The target was phosphoribosylpyrophosphate synthetase from Pontibacter.

Target sequence: MPQYTTFSEAIRDMRERGFTRTFTIQQQELFCPDTGSSLPPERLTLVEHHRVQAPDTLEGEREVYGFRTDDNVLGLMTSTYAAYDPAGFAAVFERCRKGRS

Starting minibinder sequence: QYSSSSFIELFSLLIQIIQLLAQIIDRIRVFRDLREEYNRRGGGDDEERRRLRERLESSQIDIREKIQMYFKLYRQYLEQLREIIRSQ

Backbone model:
């Protein structure tokens, strides 16, 4: 797993490495606006987790999560959703698979 | 029938929406200041200009995501308000 220092660096490089989908959380599931589909967390693998500097944000530090679906689609989600829907984030994060790339 | 928890949830959403909107407005001001500094440095490829560009990109992503969350929360607020009104 690559090491990143800044938020923009992480987003840019992860998208170049194939994390081209953007995921959000809806009703305690991962939602992909690009496809209009929801995915239960059990069908997702958290493959990357980065904590990076974002000095021009209120948080100053952000997290970026890389997910892989059962059909090998790669996408990313940021800590914005953890801040504003913590219950939904916790449900997704606890239920998703961990530790594979 | 409704419960007081429904009104508490509605009020909490409204507070979050207002706070998030204020944050977005403030961060747009910060972004504009960064963009002006970046433009003042003109077409050099020095390390300082590259660092400003990374800060601009990071700020832009942050603002865009907060705007997306604002609309999500606003939609949730309207849905919950509609449920409360229908239960009256």

All structures and binding effects described here were computed, and none was measured.

The binder with Ser58Gln and Glu65Tyr was expected to bind less avidly than the starting design, which served as the reference. Neither design had a reliably modelled binding position, so contacts could not explain the difference.

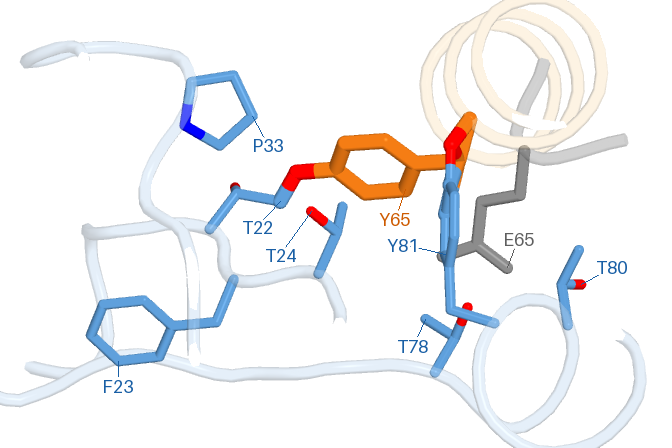
Glu65Tyr with target Thr78, Thr80 and Tyr81, showing the old side chain in gray, the new one in orange and target residues in blue. Each close-up shows one of several predicted models, with close polar atoms joined by dashes; the discussion ignores those that don't recur across predictions.

Once Ser58Gly, Ile61Tyr and Arg64Lys were introduced, the binder was predicted to bind more tightly, and this candidate became the reference. A defined complex emerged, in which Tyr61, on the binder's second helix, lay against target Phe7, Ile11 and Arg15. Gly58 grazed target Phe7 and Ser8, while Lys64 found no lasting partner. The aromatic ring plausibly supplied an anchor, although no mutation was tested alone.

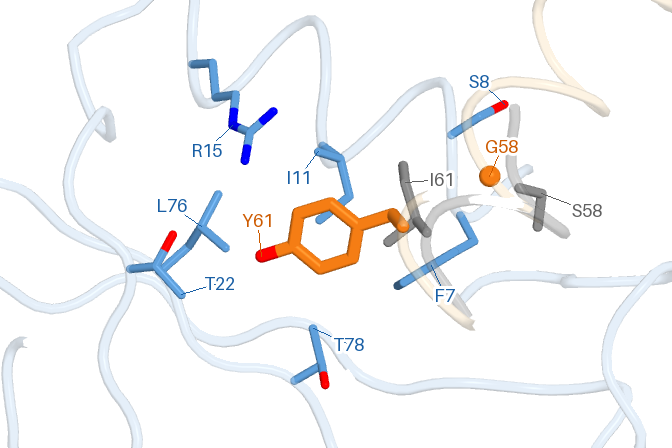
Ile61Tyr and Ser58Gly with target Phe7, Ser8, Ile11 and Arg15.

The binder was next altered by Glu57Leu and Glu65Gln, and its predicted grip was greatly loosened. In the reference, Glu57 formed a salt bridge with target Arg12, while Glu65 paired with target Arg62 and hydrogen-bonded to Thr78 and Thr80. Both mutations removed a negative charge facing an arginine, which may explain why the candidate had no dependable placement.

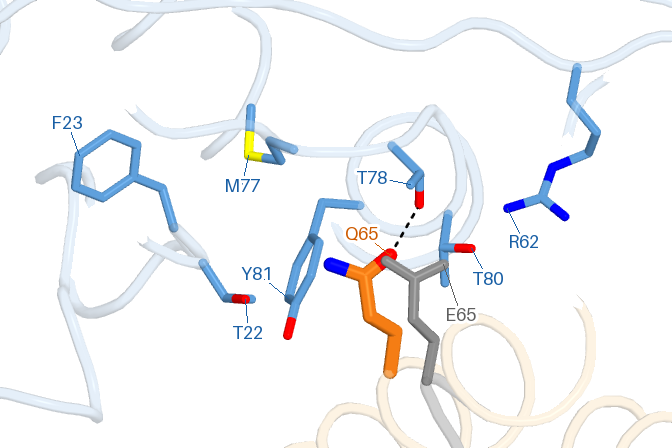
Glu65Gln with target Arg62, Thr78 and Thr80.

The Glu54Pro and Tyr61Arg candidate engaged the target far less strongly than the reference in the model. Glu54 had made a salt bridge with target Arg12 and a backbone hydrogen bond to Ser8, and Tyr61 had covered target Phe7, Ile11 and Arg15. No clear binding position survived. Proline lacks both the charge and the backbone NH, and arginine probably suited a greasy patch bordered by Arg15 poorly.

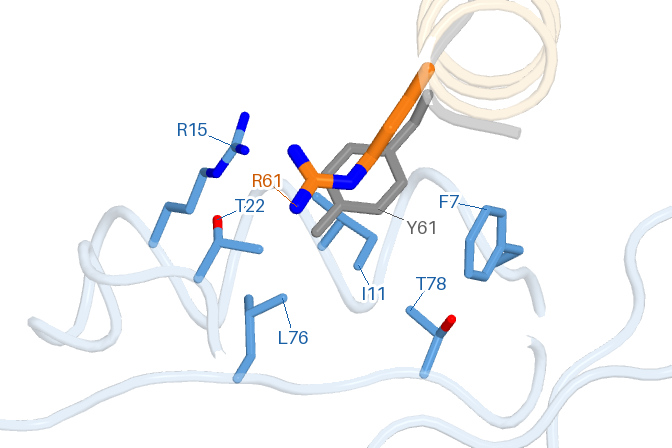
Tyr61Arg laid onto the earlier design's pose, with target Phe7, Ile11 and Arg15.

In simulations of the complex, the Gln19Asp and Arg53Asp candidate bound far more favorably than the reference, and it took over that role. Neither original residue had held a steady contact. Asp19, on the first helix, now hydrogen-bonded to target Tyr84, and Asp53, on the second, formed a salt bridge with target Arg12. The charge reversal probably turned an unsuitable neighbor of Arg12 into a partner, though the two mutations were not separated. Binder Glu54 exchanged its own salt bridge for packing against target Ser8, Glu9 and Arg12, and binder Tyr61 lost its packing on Phe7.

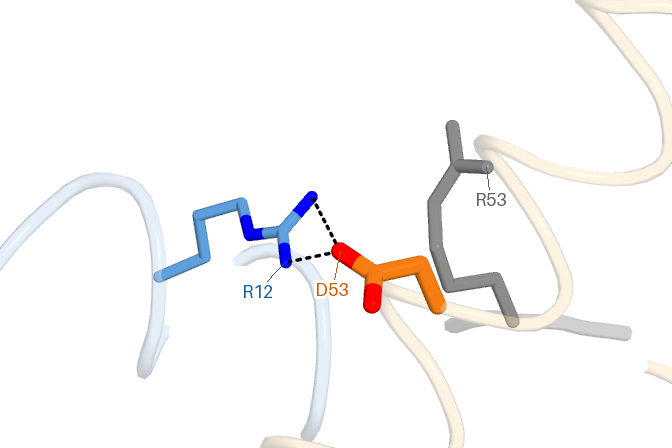
Arg53Asp with target Arg12.

With Glu65Asp and Gln68Met, the binder was predicted to bind about as well as before, and the reference was retained. The shorter Asp65 kept the salt bridge to target Arg62 and a hydrogen bond to Thr78, but no longer reached Thr80 or Tyr81. Met68 rested against target Thr24 and Pro33, which glutamine had only brushed, and binder Tyr61 gained a hydrogen bond to target Thr22. The gains and losses may have cancelled.

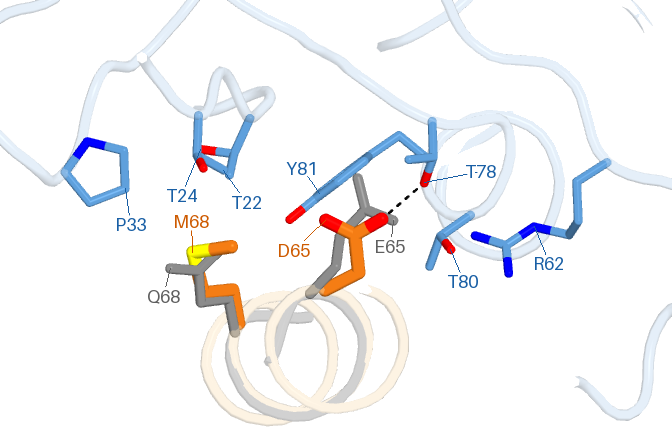
Glu65Asp and Gln68Met with target Thr24, Pro33, Arg62, Thr78 and Thr80.

The binder with Gln23Arg and Asp26His was expected to bind more avidly than the reference, and both first-helix mutations were carried forward. Arg23 preserved glutamine's packing on target Leu58 and its hydrogen bond to Tyr84, and also reached Glu59. Where Asp26 had only skimmed target Leu58, His26 lay against Thr57 and Leu58 and hydrogen-bonded to the Asp56 backbone. Binder Val30 also settled against Asp56. This acidic target loop probably welcomed the longer side chains and the more positive charge.

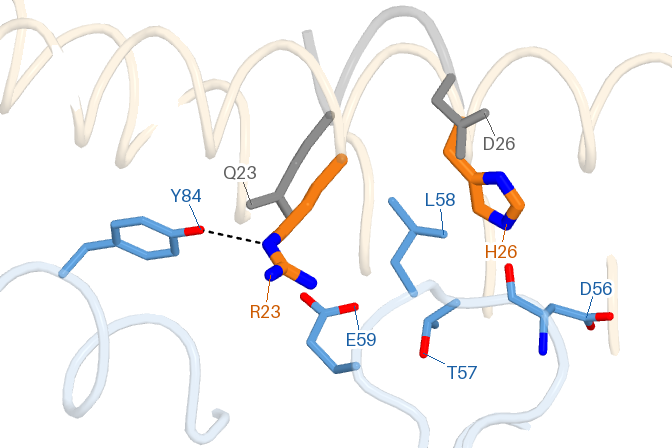
Gln23Arg and Asp26His with target Asp56, Thr57, Leu58, Glu59 and Tyr84.

Once Glu54Ile and Asp62Leu were introduced, predicted binding became much looser. Ile54 still touched target Ser8 and Arg12 but not Glu9. Leu62 kept the packing on target Phe7, but could only lie against Arg62, with which aspartate had formed a salt bridge. Binder His26 also lost its hold on target Asp56 and Thr57. Nonpolar side chains appeared to be poor substitutes on this charged surface.

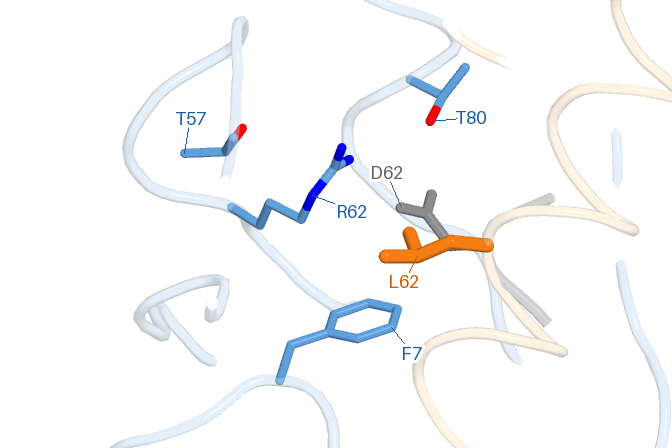
Asp62Leu with target Phe7, Thr57 and Arg62.

The reference was then altered by Leu34Lys together with Glu54Ile and Asp62Leu, and the modelled grip was sharply weakened. Lys34 gave up leucine's marginal contact with target Asp56 and offered no rescue. Leu62 lay against target Phe7 and Thr57, the salt bridge to Arg62 was absent, and binder His26 again lost contacts. Ile54 touched the same target residues as glutamate had (Ser8, Glu9 and Arg12), so preserving that packing was apparently insufficient.

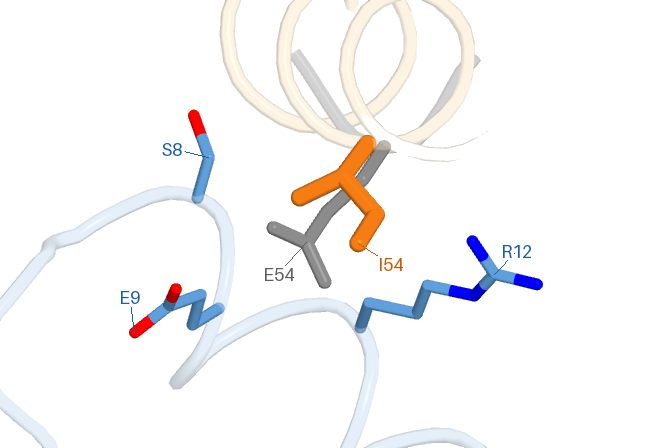
Glu54Ile with target Ser8, Glu9 and Arg12.

The Asp19Asn, Leu20Ala and Glu54Arg candidate was computed to engage the target much less strongly than the reference. Asp19 had hydrogen-bonded to target Tyr84, Leu20 had leaned on the same residue, and Glu54 had sat against target Ser8, Glu9 and Arg12. The candidate could not be placed with confidence. Reduced coverage of Tyr84 and a positive charge beside Arg12 were both plausible causes.

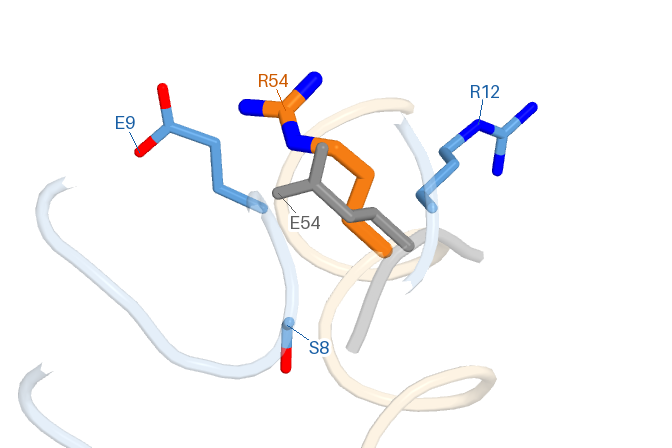
Glu54Arg with target Ser8, Glu9 and Arg12.

In simulations, the Val30Lys and Glu57Tyr candidate bound far less favorably than the reference. Lys30 lost valine's contact with target Asp56 and formed no salt bridge in return. Tyr57 spread across target Ser8, Ile11 and Arg12, but gave up glutamate's salt bridges to Arg12 and Arg15. The hydrogen bonds from binder Asp19 and His26 also disappeared. As with the earlier leucine at position 57, the result suggested that packing could not replace the negative charge.

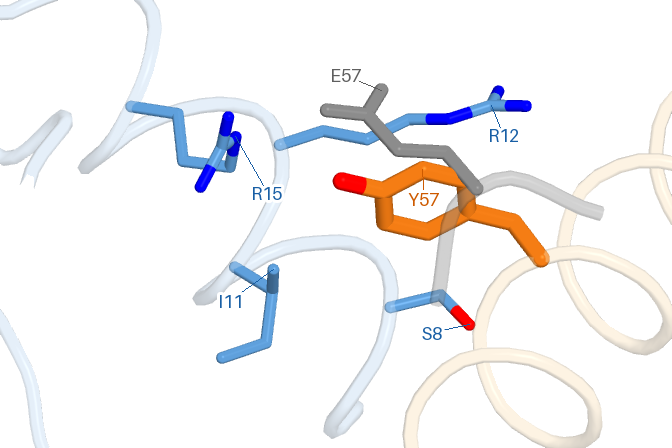
Glu57Tyr with target Ser8, Ile11, Arg12 and Arg15.

With Asp53Glu and Tyr61His, the binder was expected to bind much less avidly. Glu53 kept the charge but made only glancing contact with target Arg12, which Asp53 had held through a salt bridge and a backbone hydrogen bond. Tyr61 had by now nestled against target Ile11, Thr22 and Leu76 and hydrogen-bonded to the Leu76 backbone, whereas the smaller His61 reached only Ile11. Binder Glu57 also lost its bridge to target Arg15. Side-chain length thus seemed to matter, even where the chemistry was similar.

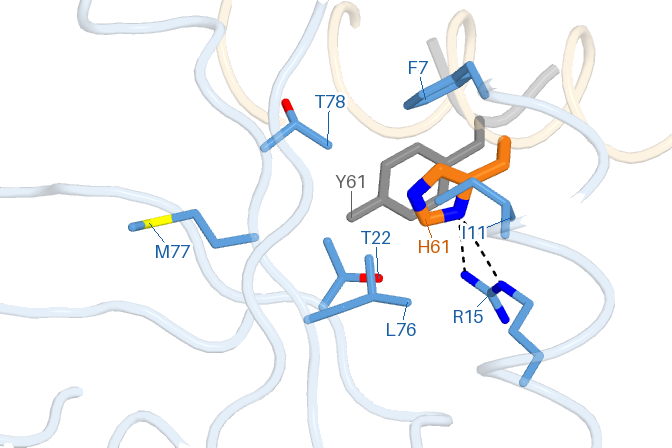
Tyr61His with target Ile11, Thr22 and Leu76.

The binder with Asp62Leu, Ile67Thr and Gln68Leu was predicted to bind less avidly than the reference. Leu62 touched target Phe7, Pro55 and Arg62, again without the salt bridge. Position 67 made no steady contact before or after, and Leu68 sat more firmly on target Thr24 and Pro33 than glutamine had. Binder Arg23, however, let go of target Leu58, Glu59 and Tyr84. The penalty was smaller than when Asp62Leu accompanied Glu54Ile, hinting that Glu54Ile had carried a cost of its own.

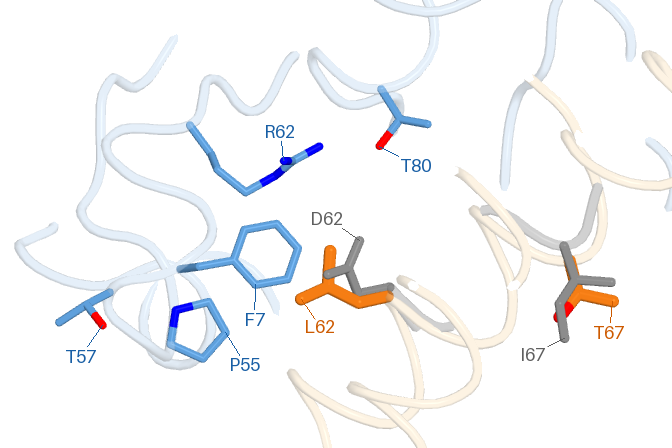
Asp62Leu and Ile67Thr with target Phe7, Pro55 and Arg62.

Once Asp53Ala and Arg55Met were introduced, the modelled binder bound far more loosely. Ala53 lost the salt bridge and hydrogen bond to target Arg12, and Met55 only brushed target Ser8 and Asp56, whereas arginine had paired with Asp56. Each mutation removed a complementary charge, and either could have driven the decline.

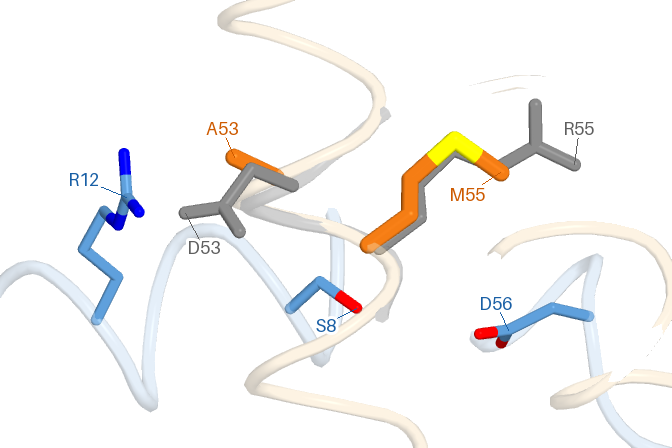
Arg55Met and Asp53Ala with target Ser8, Arg12 and Asp56.

The binder was also altered by Ala22Glu, Arg27Lys and Leu34Asp, and its predicted grip was loosened. Glu22 and Asp34 lost faint contacts with target Leu58 and Asp56, respectively, and added negative charge near that acidic loop. Lys27 formed a salt bridge with Asp56, but lacked arginine's hydrogen bond to its backbone and the packing on Asp56 and Thr57. Binder Arg23 and His26 lost hydrogen bonds too, so the new bridge apparently did not make up for a poorer fit.

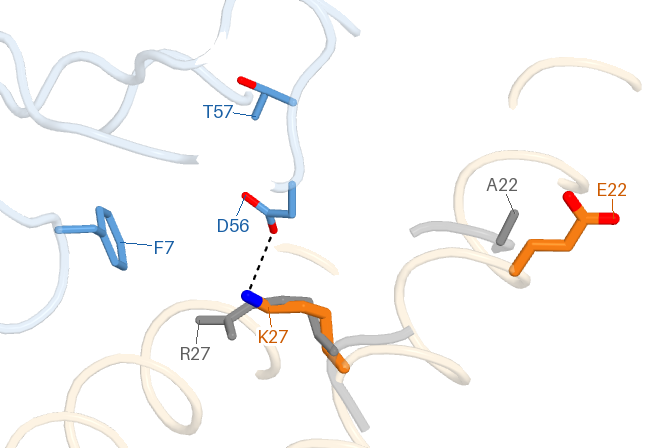
Arg27Lys and Ala22Glu with target Phe7, Asp56 and Thr57.

The Arg27Ser, Glu54Arg and Tyr61Arg candidate engaged the target far less strongly than the reference in the model, and it had no well-defined position. Serine was probably too short to reproduce Arg27's contacts with target Asp56 and Thr57. The new arginines replaced Glu54 beside target Arg12 and Tyr61 against target Ile11, Thr22 and Leu76, plausibly bringing repulsion and poorer packing.

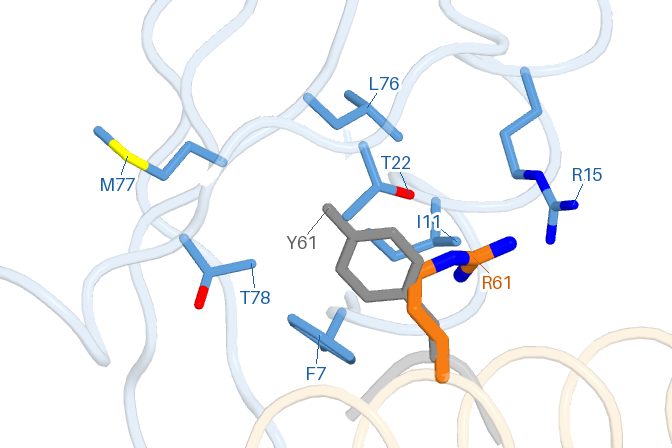
Tyr61Arg laid onto the earlier design's pose, with target Ile11, Arg15, Thr22 and Leu76.

The best design overall was the reference established with Gln23Arg and Asp26His, which also carried Gln19Asp, Arg53Asp, Ser58Gly, Ile61Tyr and Arg64Lys. It was predicted to bind far better than the starting design, through a confidently modelled interface.

Final sequence: QYSSSSFIELFSLLIQIIDLLARIIHRIRVFRDLREEYNRRGGGDDEERRRLDERLEGSQYDIKEKIQMYFKLYRQYLEQLREIIRSQ

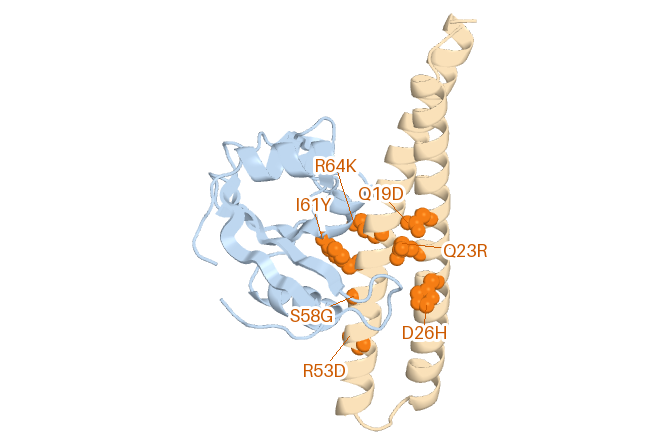
The whole final complex, with the target in pale blue, the binder in pale orange and side chains that differ from the start as orange spheres.

Taken together, the predictions favored a binder that matched the target's charges patch by patch, although mutations always came in groups and individual roles remained inferences. On the second helix, they favored acids facing the target's arginines: Asp53 and Glu57 at Arg12 and Arg15, with Glu54 alongside, and Asp62 and Glu65 at Arg62. Aspartate at 65 appeared tolerable when paired with Met68. Position 61 was best served by tyrosine, with a ring to cover target Ile11, Thr22 and Leu76 and a hydroxyl suited to hydrogen bonding.

Along the target loop from Asp56 to Glu59, the predictions favored binder Arg23, His26, Arg27 and Arg55, with Val30 adding packing. Binder Asp19 and Arg23 hydrogen-bonded to target Tyr84, and Leu20, Met69 and Leu73 rested against it. Binder Lys66 and Lys72 paired with target Glu59 and Asp85, respectively, but positions 66, 69, 72 and 73 were never varied.

The predictions disfavored trading salt bridges for hydrophobic contact, placing positive charge beside target Arg12 or Arg15, and adding acids at binder positions 22 and 34 near the acidic loop. Even conservative replacements of binder Arg27, Asp53 and Tyr61 occurred only in candidates predicted to bind more weakly.